Substitutions in an antibody Fv modelled against the bacterial dynein regulation protein LC7

The binder covered a mainly helical surface of LC7, a bacterial dynein regulation protein, made up of stretches from two helices and their adjoining loops. All structures and binding outcomes described here were computed, and none was measured.

Target sequence: MLNPQLSTLVITPEGIQRITVLLNELQSETNAKSILLVEKSGQHLAMVGEESPHVMALAALVVGAFSSTREIARLLGEAEFKTMFQQGSKLNIFISLLDSQDLITVIFDERTTLGMIKLKTQQMTKKISDEVRAMSSSGAQGHGPWR

Starting Fv: VH: QVQLQQSDAELVKPGASVKISCKASGYNFTNKFMHWVKQKPEQGLEWIGYILPQFSYTKYNEKFKGKATLTADKSSSTAYMQLNSLTSEDSAVYFCKMGNPEYWGQGTTLTVSS VL: DIVMTQSQKFMSTSLGNRVSVTCKASQNIYEALAWFQQKPGQSPKTLIYSASVRASGVPDRFTGSGSGTDFTLTINNVQSEDLAEYFCQQSFDSPRTFGGGTKLEIK

Folding the sequences together gives this model.
Amino acid sequence: MLNPQLSTLVITPEGIQRITVLLNELQSETNAKSILLVEKSGQHLAMVGEESPHVMALAALVVGAFSSTREIARLLGEAEFKTMFQQGSKLNIFISLLDSQDLITVIFDERTTLGMIKLKTQQMTKKISDEVRAMSSSGAQGHGPWR
Amino acid sequence: QVQLQQSDAELVKPGASVKISCKASGYNFTNKFMHWVKQKPEQGLEWIGYILPQFSYTKYNEKFKGKATLTADKSSSTAYMQLNSLTSEDSAVYFCKMGNPEYWGQGTTLTVSS
Amino acid sequence: DIVMTQSQKFMSTSLGNRVSVTCKASQNIYEALAWFQQKPGQSPKTLIYSASVRASGVPDRFTGSGSGTDFTLTINNVQSEDLAEYFCQQSFDSPRTFGGGTKLEIK
Repeated sequence: MLNPQLSTLVITPEGIQRITVLLNELQSETNAKSILLVEKSGQHLAMVGEESPHVMALAALVVGAFSSTREIARLLGEAEFKTMFQQGSKLNIFISLLDSQDLITVIFDERTTLGMIKLKTQQMTKKISDEVRAMSSSGAQGHGPWR
Repeated sequence: QVQLQQSDAELVKPGASVKISCKASGYNFTNKFMHWVKQKPEQGLEWIGYILPQFSYTKYNEKFKGKATLTADKSSSTAYMQLNSLTSEDSAVYFCKMGNPEYWGQGTTLTVSS
Repeated sequence: DIVMTQSQKFMSTSLGNRVSVTCKASQNIYEALAWFQQKPGQSPKTLIYSASVRASGVPDRFTGSGSGTDFTLTINNVQSEDLAEYFCQQSFDSPRTFGGGTKLEIK
């Protein structure tokens, strides 16, 4: 029997801990206000920095926005866009696609620069992507919908 | 207002160990990195490592692995650095610091003397 | 390890002058550089993040510039309270490393 609501990603406490440490390191190195890691289905996996009562909605909207850029890329003959930047009057948002196809969303203001955000995110991308791919139940076969 | 209050200066003999404390207040101690920095006169500053108190997760400068051990007590909001097998080269001022936003403790002078 | 070099160990100036403290990295560190001020008997204080971003509460007479390997902290209209030692630090790669410092004296 398969539960049709079961995600293909199995979240573990150990995986969340390792990812949270990496996100905290990224935030510390950049002075970002907050960083959100969004799984490709729209679930947030981790958030560090300033809390948001809207994290679930933000995660879903980020995935939707980035997915729209995939359609733009397809129409232009581009394989995919890797990043998206939104500039506001008070806040800026940088979104970067991981090799795992999940999204890092960095929210920042004038206490840092887009250049530093891009640099540090790029330095951390492989480590974060590897942790997301490795995240599963302790049994390694915990993805099974029956477990 | 963030405050980082370090323990008093120490005078110790070679071969001993010492534990320096850093009591934090004015922010959420558990979810921020606490860094440790060594300053020797005329040799400048060296980064020792950090701890994330939430998970007791540590990362060390390779030069200080085995020399320094970083711990934290979440209930007292206090970070600790233990220095082992002390030699005169360990004589320095040691700082704790929070890295985002930036705040530094007042420093703890360690003197290793026969 | 990335070596950070501040070739000027001492600098002397007069009130109101403009001074520049330089810092050179042994490899490209892009913008990943901070500047610190340490007054005698005090702990360091951050002046500049990311090569050019002024920390909160730092007067605008302090400016940071440069990228890659060559960086400059400029102090305009030097005040008596600027008597301090100035350090650069790279945060591009582990371990984080500091320059040797530049002591600013005011005649």

Numbering is sequential along each chain. Binder residues are marked heavy or light, and all others belong to the target.

At the start, the heavy chain lay along the helix running from Gln17 to Glu29. Heavy Leu52, Phe55 and Tyr57 gathered around Val21, heavy Phe33 rested on Asn24, Glu25 and Ser28, and heavy Tyr50 and Lys59 made polar contacts with Glu25. The light chain covered Met116, Leu119, Lys120 and Gln123 on the other helix and the loop from Arg111 to Thr113, while light Arg96 paired with Glu29. Each variant was built on the running best, initially this Fv, and compared with it.

1. Heavy Phe55Arg + Asn100Ile was predicted to impair binding. The phenylalanine in CDR-H2 had covered Gln17, Thr20 and Val21, whereas arginine no longer reached Thr20. In CDR-H3, isoleucine lay against Asn31 as asparagine had. A flexible, charged side chain may have been a poorer cover for this patch than a flat ring, although the two substitutions were not separated. Neither was kept.

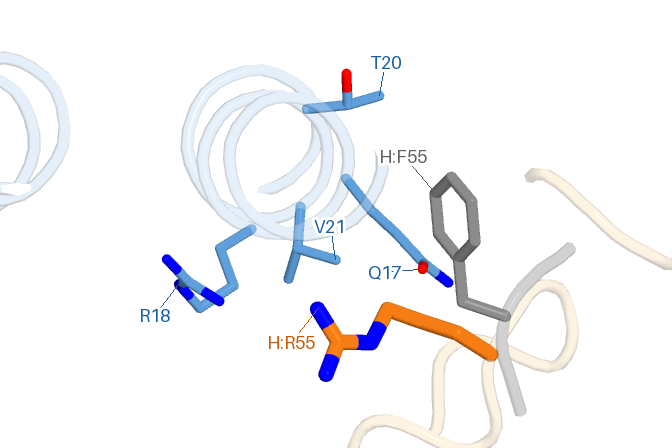
Heavy Phe55Arg near Gln17, Arg18, Thr20 and Val21, with the old side chain gray, the new one orange and target residues blue. Throughout, dashed lines are the polar contacts of just the one model drawn; the text goes by what most predictions agree on, which may be fewer bonds.

2. Heavy Asn31Leu + Leu52Ile was predicted to be very harmful. Heavy Asn31 in CDR-H1 had only grazed Asn24, and heavy Leu52 in CDR-H2 had rested on Val21. The variant could not be placed reliably on the target, so its contacts offered no explanation. Isoleucine branches closer to the backbone than leucine and might have fitted poorly, but either substitution could have been responsible. Both were discarded.

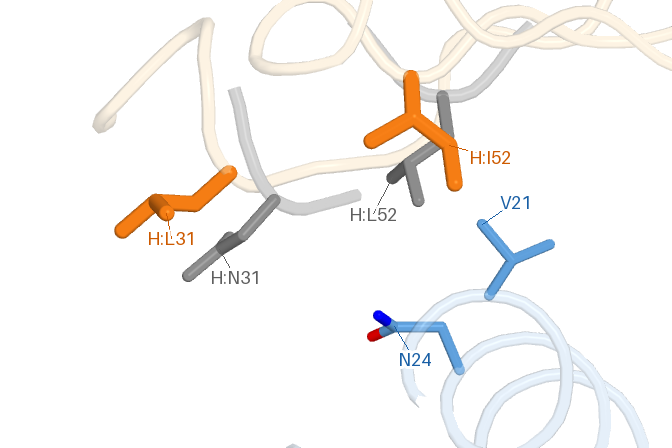
Heavy Leu52Ile and Asn31Leu, with target Val21 and Asn24.

3. Light Ser94Tyr was predicted to improve binding. The serine in CDR-L3 had made no lasting contact, while tyrosine hydrogen-bonded to Glu29. Its greater length probably carried a hydroxyl to a carboxylate that serine could not reach. Light Arg96 now also lay near the positively charged Lys120, a possible repulsion that did not cancel the gain. This variant became the running best.

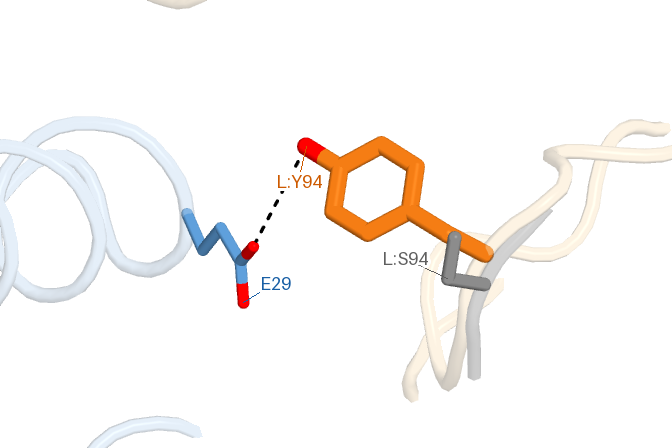
Light Ser94Tyr beside target Glu29.

4. Heavy Tyr57Leu + light Phe92Leu was predicted to be harmful. Light Leu92 in CDR-L3 preserved the packing on Leu119 and the backbone hydrogen bonds to Lys120 and Gln123. Heavy Leu57, however, scarcely reached Val21, where the tyrosine had packed. Heavy Tyr50 also lost its hydrogen bond to Glu25, and heavy Leu52 its contact with Asn24. These losses suggested a loosening of CDR-H2, without clearing the light substitution. The pair was dropped.

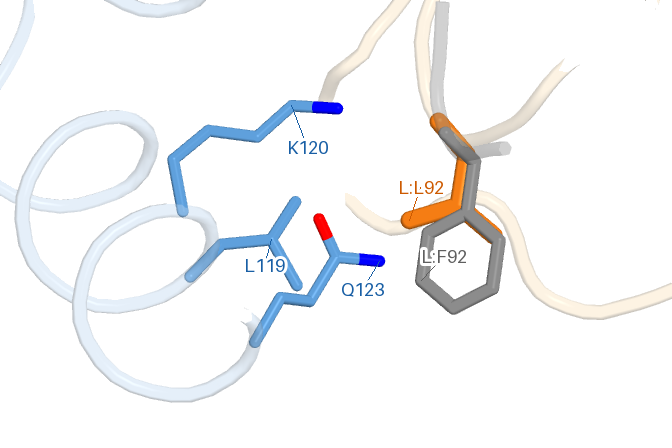
Light Phe92Leu with target Leu119, Lys120 and Gln123.

5. Heavy Phe55Ser + light Arg96Asn was also predicted to impair binding. Serine retained contact with Gln17 but left Thr20 and Val21. The short, neutral asparagine in CDR-L3 no longer brought a positive charge near Lys120, but it gave up the salt bridge to Glu29 and found no stable partner. Lost nonpolar packing and lost charge pairing were both plausible causes. The running best stayed as it was.

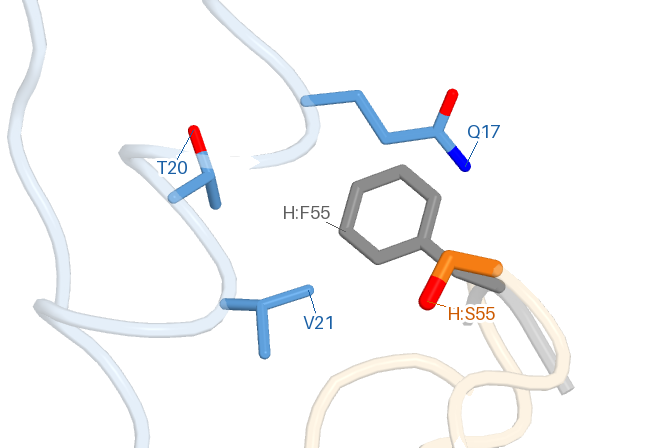
Heavy Phe55Ser near target Gln17, Thr20 and Val21.

6. Heavy Phe33Pro + Tyr50Lys was predicted to be harmless, leaving binding about the same. Proline in CDR-H1 touched Ser28 but lost the ring's contacts with Asn24 and Glu25. Lysine in CDR-H2 replaced the tyrosine's hydrogen bond to Glu25 with a salt bridge. The charge pair may have offset the reduced packing, or neither change may have mattered much. The variant was not carried forward.

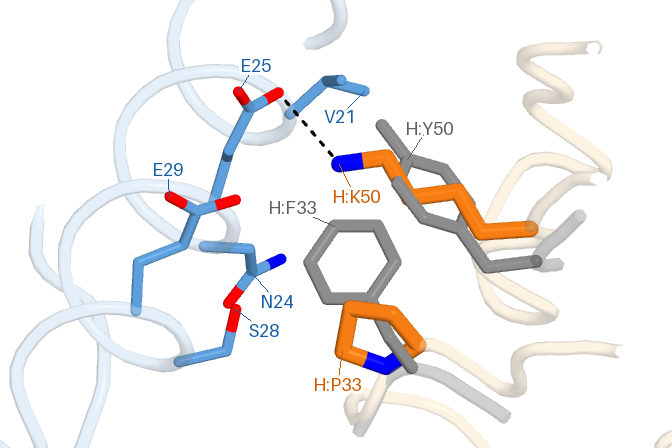
Heavy Phe33Pro and Tyr50Lys, with target Val21, Asn24, Glu25, Ser28 and Glu29.

7. Heavy Phe33Leu + light Ser91His made little difference to predicted binding. Leucine held Asn24 and Glu25 but lost Ser28. Histidine in CDR-L3 kept the backbone hydrogen bond to Lys120, packed against Met116 and hydrogen-bonded to the backbone of Glu29. Heavy Tyr50, heavy Lys59 and light Tyr94 gained contacts with Glu25, while heavy Phe55 left Val21 and light Glu31 left Thr113 and Gly115. Gains and losses appeared to balance, and neither substitution was retained.

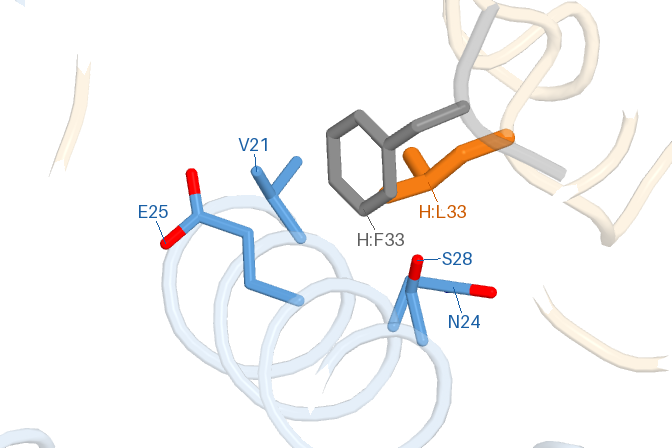
Heavy Phe33Leu with target Val21, Asn24, Glu25 and Ser28.

8. Heavy Tyr50Leu + light Arg96Lys was predicted to be helpful. Leucine gave up the hydrogen bond to Glu25 and made no consistent target contact, but light Tyr94 gained a hydrogen bond to that glutamate. Lysine, like arginine, formed a salt bridge with Glu29 and remained near Lys120. Removing the heavy-chain ring may have let light Tyr94 approach Glu25, or lysine may have fitted better between the opposing charges. Neither could be credited alone, and both entered the running best.

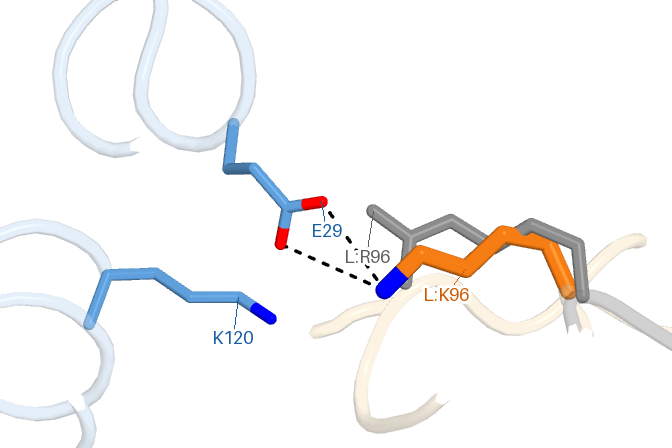
Light Arg96Lys with target Glu29 and Lys120.

9. Light Ser91Thr was predicted to be harmless but brought no gain. Threonine made the same hydrogen bond to Lys120 as serine, consistent with a bond that used the binder's backbone rather than its side chain. Heavy Asn100 lost a hydrogen bond to Asn31 at no evident net cost. The serine stayed.

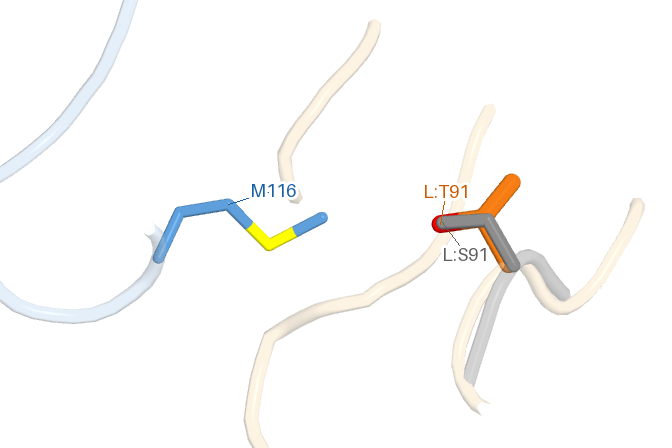
Light Ser91Thr near target Met116.

10. Light Tyr49Met + Ser91Gln was predicted to improve binding. The framework tyrosine had by now only brushed Asn31, and methionine made similarly faint contact with Asn31 and Arg111. Glutamine retained the backbone hydrogen bond to Lys120. The contacts did not explain the improvement or show which substitution produced it. The pair joined the running best.

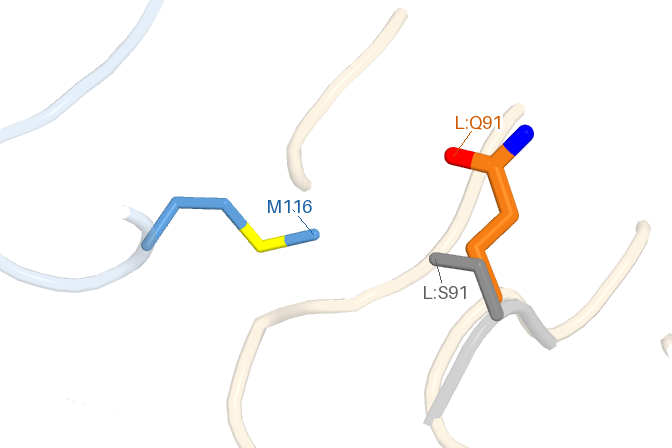
Light Ser91Gln near target Met116.

11. Light Ile29Gln + Glu31Leu was predicted to impair binding severely. Light position 29 in CDR-L1 remained at the fringe of Leu119. Light Glu31 had hydrogen-bonded to Thr113 and the backbone of Met116 while packing on Gly115 and Met116, but leucine kept only the Gly115 contact. Light Val53 also lost Thr112. A carboxylate can accept hydrogen bonds from exposed backbone NH groups at the start of a helix, which leucine's side chain cannot. That loss was a likely cause, although replacing the isoleucine could also have unsettled the loop. Neither substitution was kept.

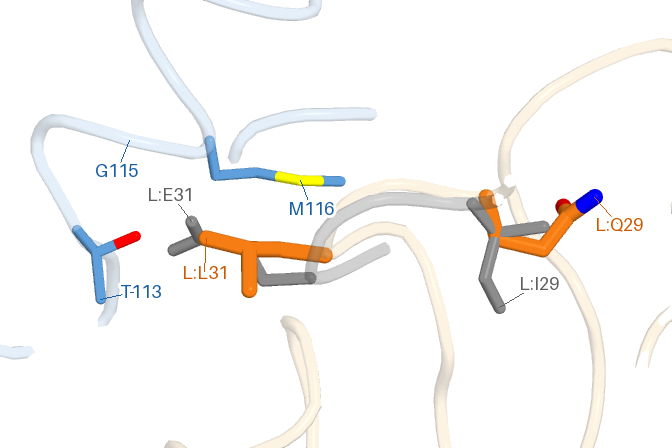
Light Glu31Leu and Ile29Gln, with target Thr113, Gly115 and Met116.

12. Light Ala32Val + Ser50Tyr was predicted to be very harmful. Both original small residues had lain against Met116, and valine in CDR-L1 still did. Tyrosine in CDR-L2 packed on Thr30, Asn31, Thr112 and Met116 and hydrogen-bonded to the backbone from Glu29 to Asn31. Meanwhile, light Glu31 lost its hydrogen bonds to Thr113 and Met116 and its contact with Gly115. The added bulk may have pushed the light chain out of a close fit, outweighing the new contacts. The variant was set aside.

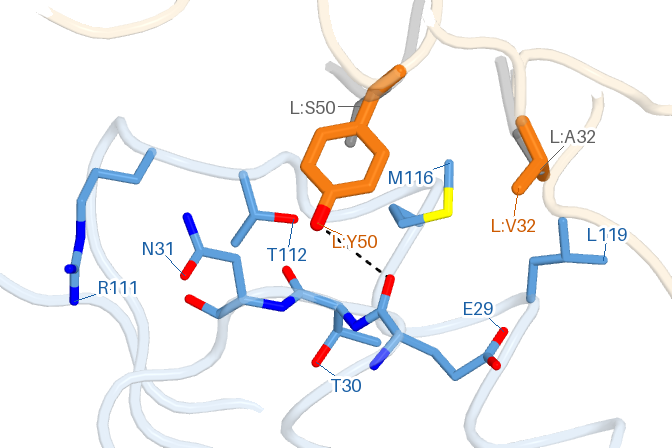
Light Ser50Tyr and Ala32Val, with target Glu29, Thr30, Asn31, Arg111, Thr112, Met116 and Leu119.

13. Light Ser50Lys on its own was predicted to impair binding greatly. Lysine reached beyond Met116 to Thr30 and Thr112 but formed no salt bridge. Light Val53 lost Thr112, and light Tyr94 gained packing on Glu25. Together with the tyrosine variant, this suggested that light position 50 had little room for a large side chain, and partial burial of an unpaired charge may have added to the cost. The serine was retained.

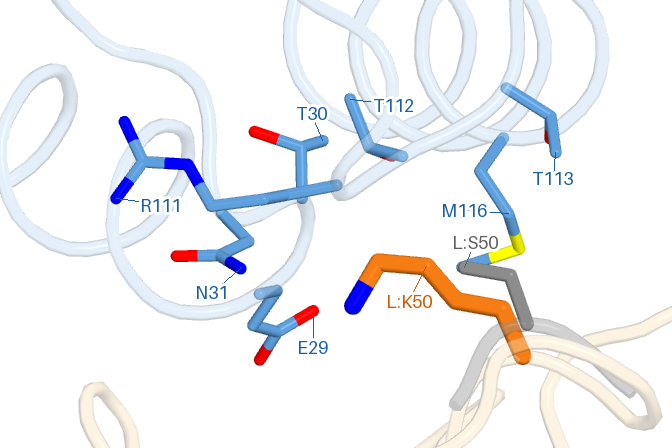
Light Ser50Lys with target Glu29, Thr30, Asn31, Arg111, Thr112, Thr113 and Met116.

14. Heavy Leu52Ser + light Val53Asp was predicted to be strongly harmful. Serine exchanged packing on Val21 and Asn24 for a hydrogen bond to Asn24. Aspartate in CDR-L2 lost the valine's packing on Arg111 and Thr112 and only skimmed Thr113. Heavy Asn31, Lys32 and Asn100 formed new hydrogen bonds, but heavy Lys59 lost its salt bridge to Glu25 and light Glu31 lost its hydrogen bonds. Removing nonpolar contacts from both chains apparently shifted the pose, and the new polar contacts did not compensate. Both substitutions were dropped.

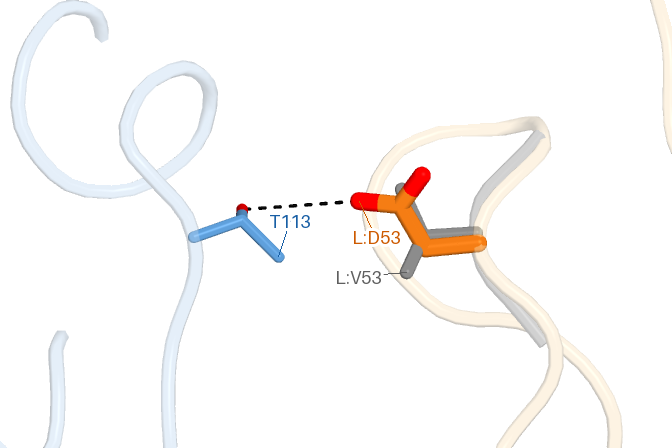
Light Val53Asp near target Thr113, with the old binder superimposed on the new pose.

The best design overall was variant 10, carrying heavy Tyr50Leu and light Tyr49Met + Ser91Gln + Ser94Tyr + Arg96Lys. It was predicted to bind far better than the starting Fv, with a confidently modelled interface. Light Tyr94 kept its hydrogen bond to Glu29 in that model, though the one to Glu25 was not evident.

Final Fv: VH: QVQLQQSDAELVKPGASVKISCKASGYNFTNKFMHWVKQKPEQGLEWIGLILPQFSYTKYNEKFKGKATLTADKSSSTAYMQLNSLTSEDSAVYFCKMGNPEYWGQGTTLTVSS VL: DIVMTQSQKFMSTSLGNRVSVTCKASQNIYEALAWFQQKPGQSPKTLIMSASVRASGVPDRFTGSGSGTDFTLTINNVQSEDLAEYFCQQQFDYPKTFGGGTKLEIK

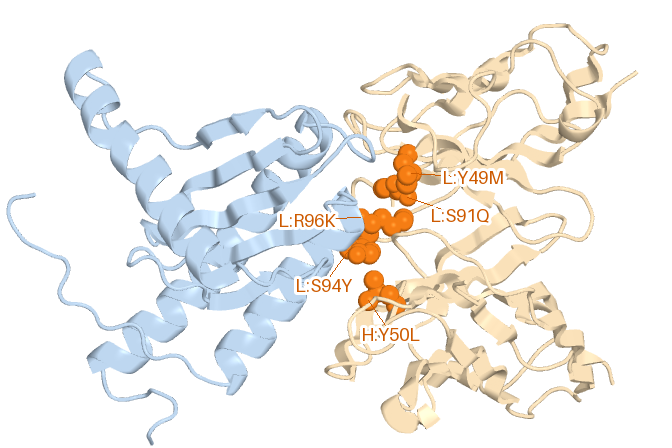
The whole final complex, with the target pale blue, the binder pale orange and side chains that differ from the start shown as orange spheres.

The predictions favored nonpolar cover around Val21, with leucine at heavy 52 and aromatic rings at heavy 55 and 57. They also favored polar partners for the neighboring glutamates: heavy Lys59 for Glu25, and light Tyr94 with a positive residue at light 96 for Glu29. Of these, only light Tyr94 was tested alone.

On the other helix, the favored arrangement had light Glu31 hydrogen-bonding to Thr113 and the Met116 backbone, small residues at light 32 and 50 against Met116, and light Val53 on the adjoining loop. The backbone of light 91 and 92 held Lys120 and Gln123, with light Tyr30 and Phe92 over Leu119. Heavy 33, heavy 50 and light 91 appeared tolerant of different side chains. The predictions argued against bulk at light 50, removal of the light 31 carboxylate, and trading nonpolar packing for small polar or charged residues, even where new contacts appeared.